# A minibinder along a strand of a MaoC-like protein

Target, a MaoC-like domain-containing protein from Planctomycetia: MEISTTESTQVRRLFLEDLQVGDHWLSDEREITAEDVADFALLTGDHDPLHEDGGMASPFGEPIAHGLLGLSVLAGLSSSRPAIATLALVGISDWQFDSPVFFGDVVCVRTEVREVQPHGRRAGRVTWTRELINQHGRVVQRGQFITLVSARSRIRRDAKHETASPRSLPAR

Starting minibinder, 64 residues: QEELFSEKEYEKALKLLEKIAKEYGLKDEEQEVEIEFEDEKGNRVYIFAKKISTLEAMLKRFKR

Modelled complex:
Amino acid sequence: MEISTTESTQVRRLFLEDLQVGDHWLSDEREITAEDVADFALLTGDHDPLHEDGGMASPFGEPIAHGLLGLSVLAGLSSSRPAIATLALVGISDWQFDSPVFFGDVVCVRTEVREVQPHGRRAGRVTWTRELINQHGRVVQRGQFITLVSARSRIRRDAKHETASPRSLPAR
Amino acid sequence: QEELFSEKEYEKALKLLEKIAKEYGLKDEEQEVEIEFEDEKGNRVYIFAKKISTLEAMLKRFKR
């Protein structure tokens, strides 16, 4: 068992070889505020009355955050821990919005390695189970993320050790 | 709805957190704290928080 404290600017990077099915992470928490919802509405153009601060359109008796705001916050909370050598987000599947997120709710994310498959010699396709969990310990959203993750052992990055021939990884 | 930690895993994590707070003099300020341990199935478990009090609260919230 190991404990560490770290500065936010120095993060241990995990590569494909570091991931085993069943390993999991619990993220820091984040409050979802009325301001977050207003900012998301402005950014996306989704001004549905369900999400209006002080509004009464919601069937739950109070305004609710956009489902996609919750999903976006989940992605953000998971981006720095674990710090994965991610090459691309390939997909999101089986996403369920099981319960509303209310203004002021405090959420965190559980991420678990569900499946690891080779993708050539330098990468793998990783399926993650992810859950958005509120302050009461209830899973309010759940599903799977699929990412392409870099392998460590054969990394010959064009930018790192050579300047002879610029070769870049494929975009998206 | 879903339990993350058995009572045994919770007690191990809590003792580890208390040890950190005493040995390193951690205060409830923005200071990244990460706990890493092995669960009863041999899987690696990571719990991260920006404050020690947040980590303690999360451990309590997810206890069986």

The site centered on a target strand. Binder strand 2 paired with it through backbone hydrogen bonds, joining R44, Y46 and F48 to target H24, L26 and D28. Binder L4, F5, I47, M58 and F62 gathered around target L26, while helix 1 and strand 1 met the target's N-terminal tail.

No binding measurements enter this account; every structure and effect is a prediction. Each variant was made from the best design so far, the reference, and compared with it.

## The paired strand and its flanks

F48→Y added a hydroxyl to a strand 2 ring that rested against target D28 and R81. The variant was level with the reference in silico and was not kept. Tyrosine made the same contacts, including the backbone bonds to target L26 and D28, so the hydroxyl apparently added little.

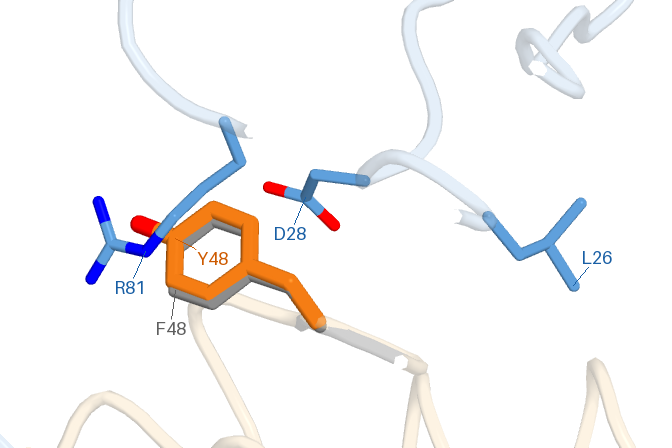
F48→Y, with the old side chain in gray, the new one in orange, and target L26, D28 and R81 in blue. Throughout, dashed lines are the polar contacts of just the one model drawn; the text counts only contacts that most of the models share.

In helix 2, R61→K replaced an arginine that formed a salt bridge with target E29 and touched target Q135 and G137. The prediction was essentially unchanged, and the reference stood. Lysine kept the bridge but left target Q135, while binder R44 gained polar contacts with target D18 and D23. Either positive side chain seemed adequate here.

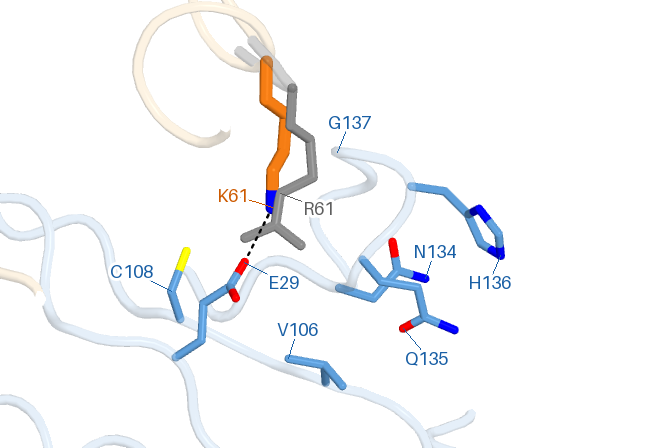
R61→K near target E29, Q135 and G137.

I20→W put a bulky ring in helix 1, where isoleucine had leaned on target I3. This variant underperformed in silico. It could not be placed reliably on the target, so crowding by the indole is only a possible explanation.

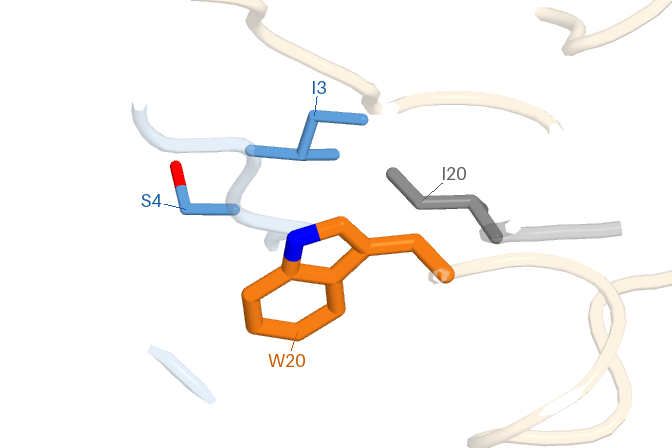
I20→W beside target I3 and S4.

E32→F and V45→L came together, replacing a loop glutamate salt-bridged to target R81 and a strand 2 valine lying against target H24. The predicted loss was large, and no dependable binding geometry emerged. Removing the charge pair is a plausible cause, although the branched leucine may also have fitted poorly.

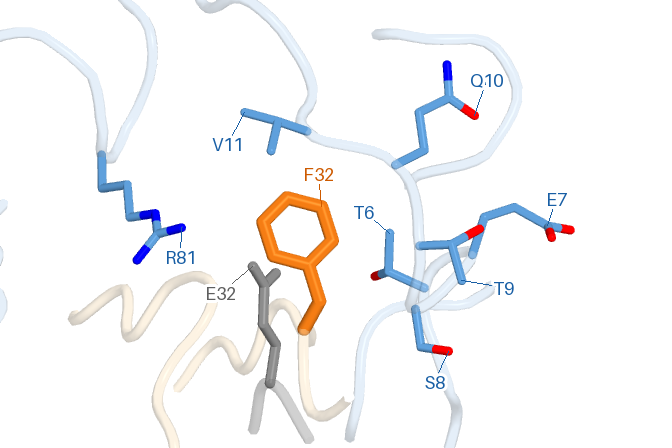
E32→F with target R81 and the stretch from T6 to V11.

E2→K reversed a charge that grazed target G137 and V139, and K50→L changed a loop residue that touched target D28 and hydrogen-bonded to it through the backbone. The pair underperformed in silico, leaving the binder's position uncertain. Leucine may have been a poorer neighbor than lysine for the aspartate, but neither substitution was tested alone.

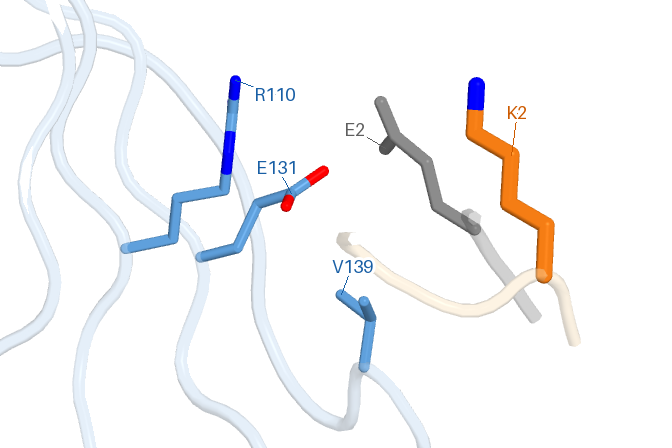
E2→K near target R110, E131 and V139.

The next variant combined E23→K, Y46→F and F48→Y. Binder E23, in helix 1, had no persistent target partner; on strand 2, Y46 lay against target W25, and F48 against target D28 and R81. The combination outperformed the starting design in silico and became the reference.

F46 now touched target D23 as well as W25, with the strand pairing intact. Y48 kept the old contacts, and K23 stayed free. Binder E2 gained a backbone bond to target G137, and R44 exchanged a hydrogen bond with target D23 for one to the backbone of target D18, also reaching target Q20. Since F48→Y had been neutral alone, the benefit probably involved the less polar ring at 46, the charge reversal at 23, or both.

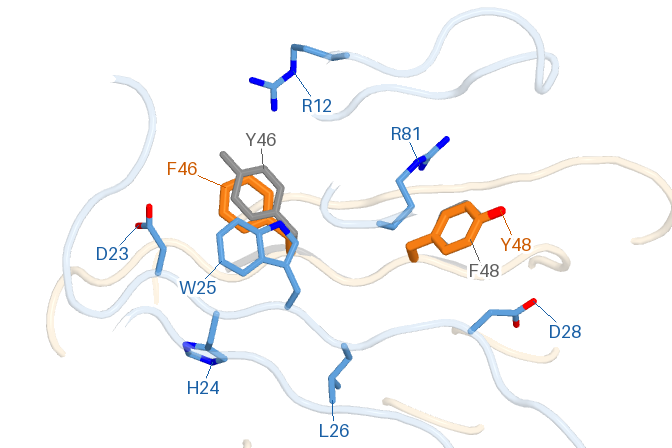
Y46→F and F48→Y alongside target D23 to L26, D28 and R81.

## Strand 1 and the connecting loops

E40→M removed a charge from the loop between the binder's strands, at a position without lasting target contact. A large predicted loss followed. Methionine found no partner either, while binder E2 lost its hold on target G137 and V139. The local contacts do not explain a loss of this size; perhaps the loop needed a polar residue to keep its shape.

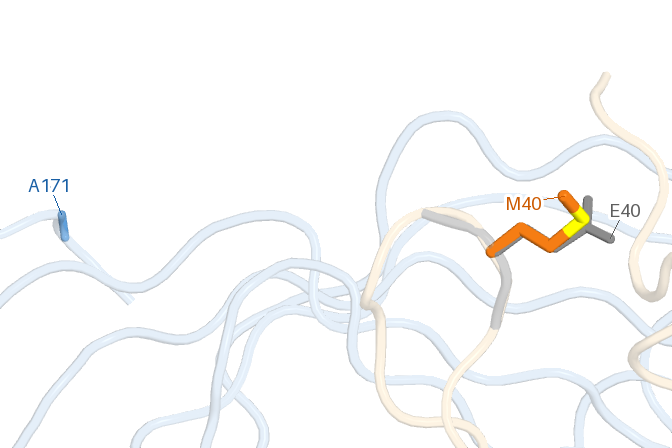
E40→M with target A171.

E38→D shortened a strand 1 residue that brushed target M1, and N43→Q lengthened a strand 2 residue resting on target G22. Together they underperformed in silico. Q43 still met target G22, but D38 had no regular partner. Binder E2 again left target G137 and V139, and L4 left target R110, suggesting that even conservative changes could disturb the seating of the binder's N-terminus.

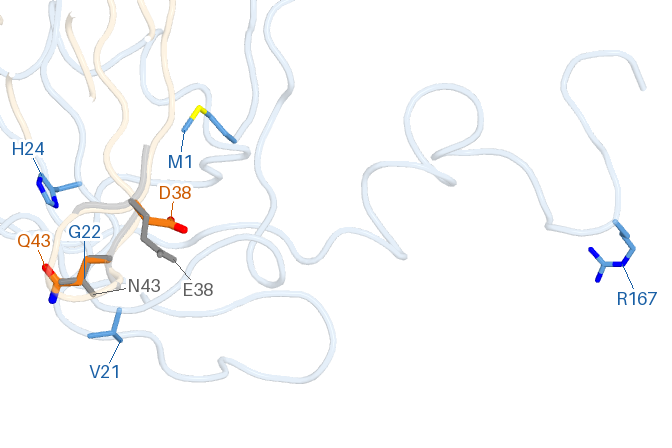
E38→D and N43→Q near target M1, G22 and H24.

Binder substitutions L26→Y, E36→P and M58→E were made at once. The loop leucine had touched target T5, the strand 1 glutamate target E2, and the helix 2 methionine target L26 and E29. The variant underperformed by a wide margin in silico, with no trustworthy model of the complex. Proline lacks the amide hydrogen used in strand pairing, and glutamate at 58 would face a leucine and another acid. Either could have hurt, as could the larger tyrosine.

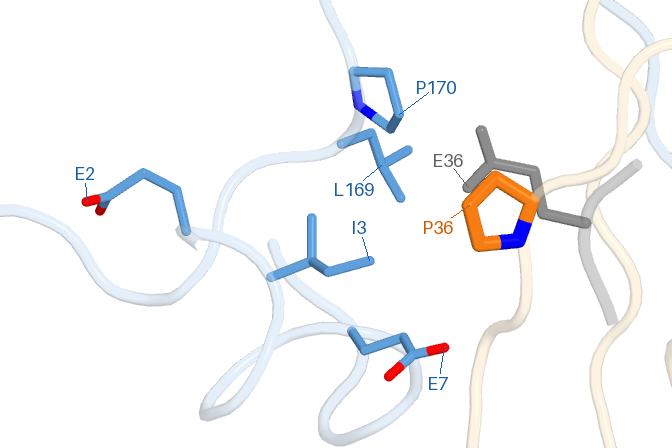
E36→P with target E2, I3 and E7.

## The binder's N-terminus and helices

E2→L was paired with R61→K. Binder E2 touched target V139 and bonded to the backbone of target G137, but sat near the like charge of target E131. R61 bridged to target E29, hydrogen-bonded to target Q135 and touched target G137. The result was a predicted gain, and both substitutions entered the reference.

L2 kept the backbone bond and settled against target I133 and V139. K61 retained the salt bridge while giving up target Q135, and binder M58 came off target L26. Because R61→K had been neutral in the starting design, leucine was the likelier contributor, presumably by replacing charge repulsion with hydrophobic packing.

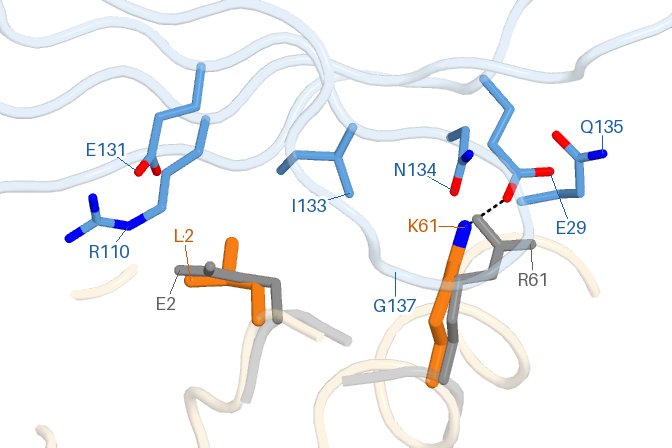
E2→L and R61→K among target E29, E131, I133 and G137.

Y24→L took away a helix 1 ring that lay against target T5 and E7. It brought a predicted loss. Leucine made no sustained contact with the target, probably because it lacked the reach and broad face of tyrosine.

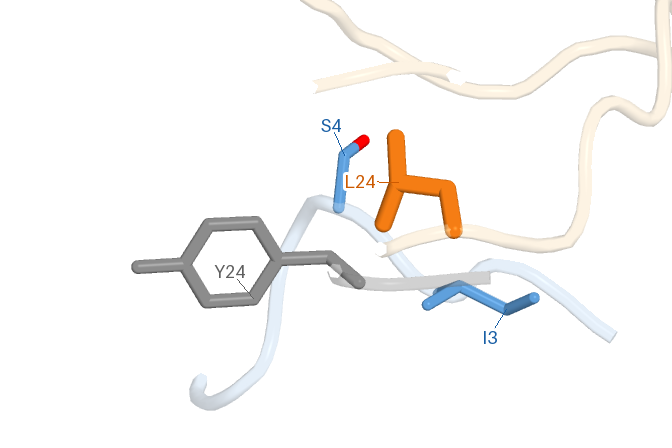
Y24→L near target I3 and S4, with the old binder superimposed on the new pose.

In helix 2, T54→I replaced a small polar residue touching target E29. The variant underperformed in silico, although isoleucine kept that contact, binder Q1 reached target G137, and M58 regained target L26. The contacts give no clear reason; a larger nonpolar group may have been unwelcome beside the carboxylate.

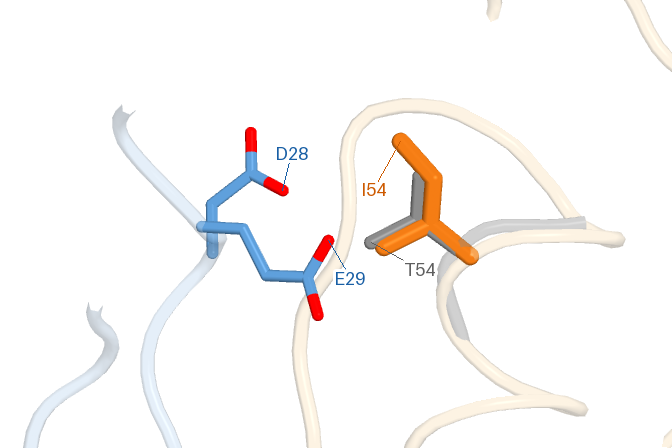
T54→I beside target D28 and E29.

## Strand 2 side chains and the target's tail

V45→M lengthened the strand 2 side chain lying on target H24. It made no appreciable difference in silico, and valine stayed. Methionine reached both target H24 and L26, and binder D39 gained a hydrogen bond to that histidine, but F5 lost target L26. These changes may have canceled out. Extra length alone thus seemed an unlikely explanation for the earlier loss with E32→F and V45→L.

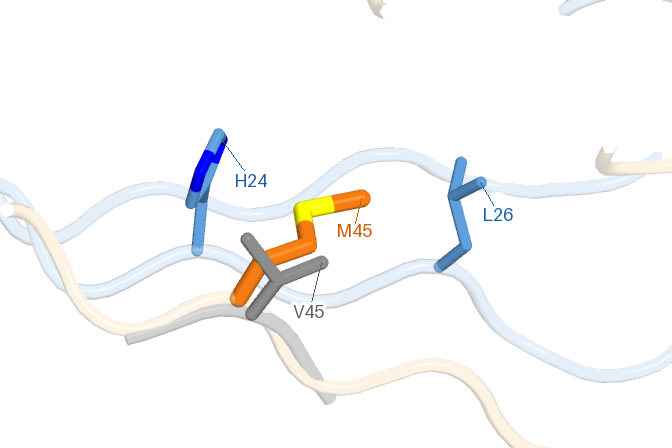
V45→M with target H24 and L26.

I20→K revisited helix 1, where isoleucine by now rested on target T5. This variant outperformed the reference in silico and replaced it. Lysine hydrogen-bonded to the backbone of target S8; elsewhere, binder M58 gained target C108 and K12 lost target M1. A slender, flexible chain ending in a hydrogen-bond donor plausibly suited this serine- and threonine-rich stretch better than either isoleucine or the rigid tryptophan.

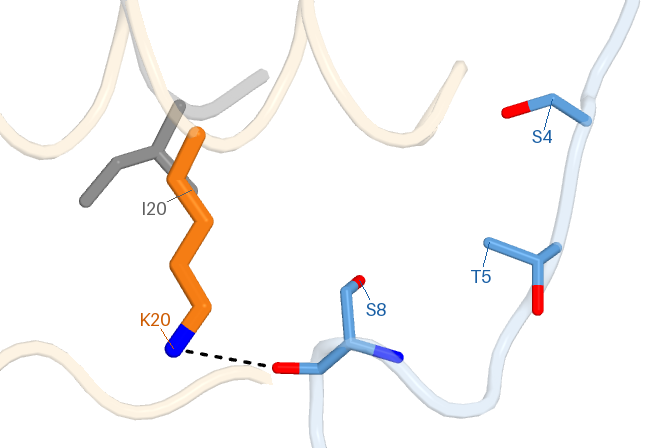
I20→K beside target S4, T5 and S8.

E3→K, I47→V and A57→R followed as one variant. Of the old residues, only I47 consistently touched the target, at L26. The outcome was a predicted loss, and the binder shifted on the site. V47 still met target L26, R57 formed a salt bridge with target E29, and K3 remained unengaged. Binder M58 moved from target C108 to L26, and Q1 reached target G137. Thinner packing at 47 or competition with K61 for the same glutamate might have offset the new bridge, but the effects could not be separated.

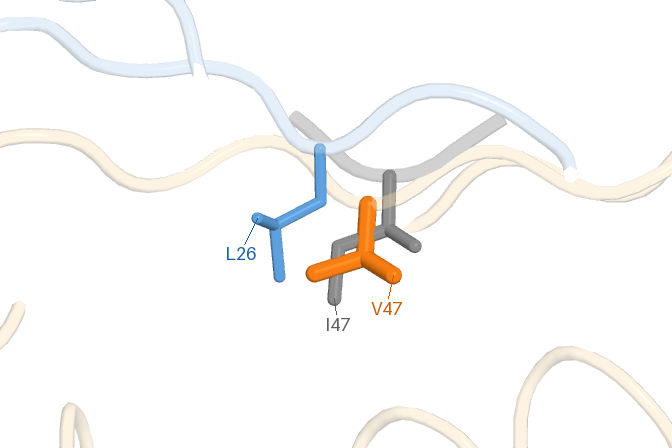
I47→V against target L26.

Y24→L was then combined with D28→L in a binder loop. The tyrosine had rested on target T5, whereas the aspartate had no stable target contact. This pair underperformed in silico. Neither leucine engaged the target, and binder M58 lost target C108 while Q1 gained target G137. The result agreed with Y24→L alone, pointing to the missing ring, and left the role of D28→L unresolved.

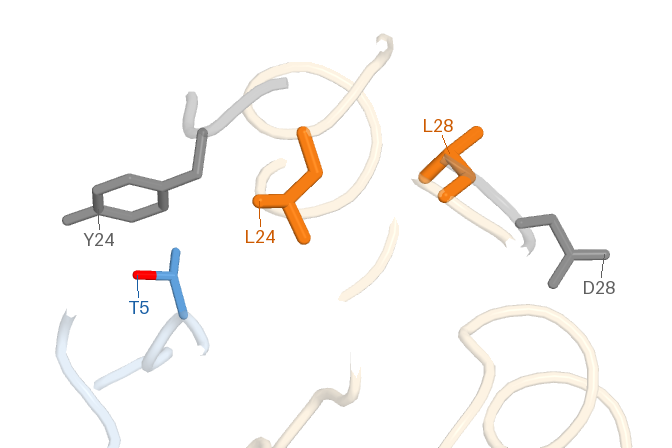
Y24→L and D28→L with target T5, the old binder overlaid on the new pose.

## The whole interface

The best design was the reference established by I20→K, carrying E2→L, I20→K, E23→K, Y46→F, F48→Y and R61→K. It far outperformed the start in silico, and its interface was modelled with confidence.

Final sequence: QLELFSEKEYEKALKLLEKKAKKYGLKDEEQEVEIEFEDEKGNRVFIYAKKISTLEAMLKKFKR

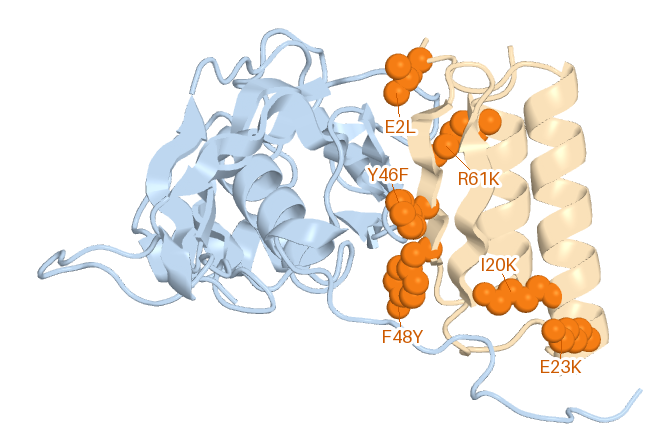
The final complex, with the target in pale blue, the binder in pale orange, and side chains that differ from the start as orange spheres.

The predictions favor a binder whose positions 44, 46 and 48 pair with the backbone of target H24, L26 and D28, with an aromatic ring at 46 and either phenylalanine or tyrosine at 48. Beside this strand, they favor hydrophobic residues at 4, 5, 47, 58 and 62 over target L26, C108 and I133, with leucine at 2 extending that cover to target V139. Position 45 accepts valine or methionine.

At the edges, the favored designs match charges: glutamate at 32 for target R81, and lysine or arginine at 61 for target E29, with threonine nearby at 54. Along the target's tail, they present lysine at 20 and tyrosine at 24.

The clearest substitutions to avoid, each a predicted loss alone, are tryptophan at 20, leucine at 24, methionine at 40 and isoleucine at 54. Combined variants also cast doubt on removing the acid at 32, putting proline in strand 1, or placing an acid at 58.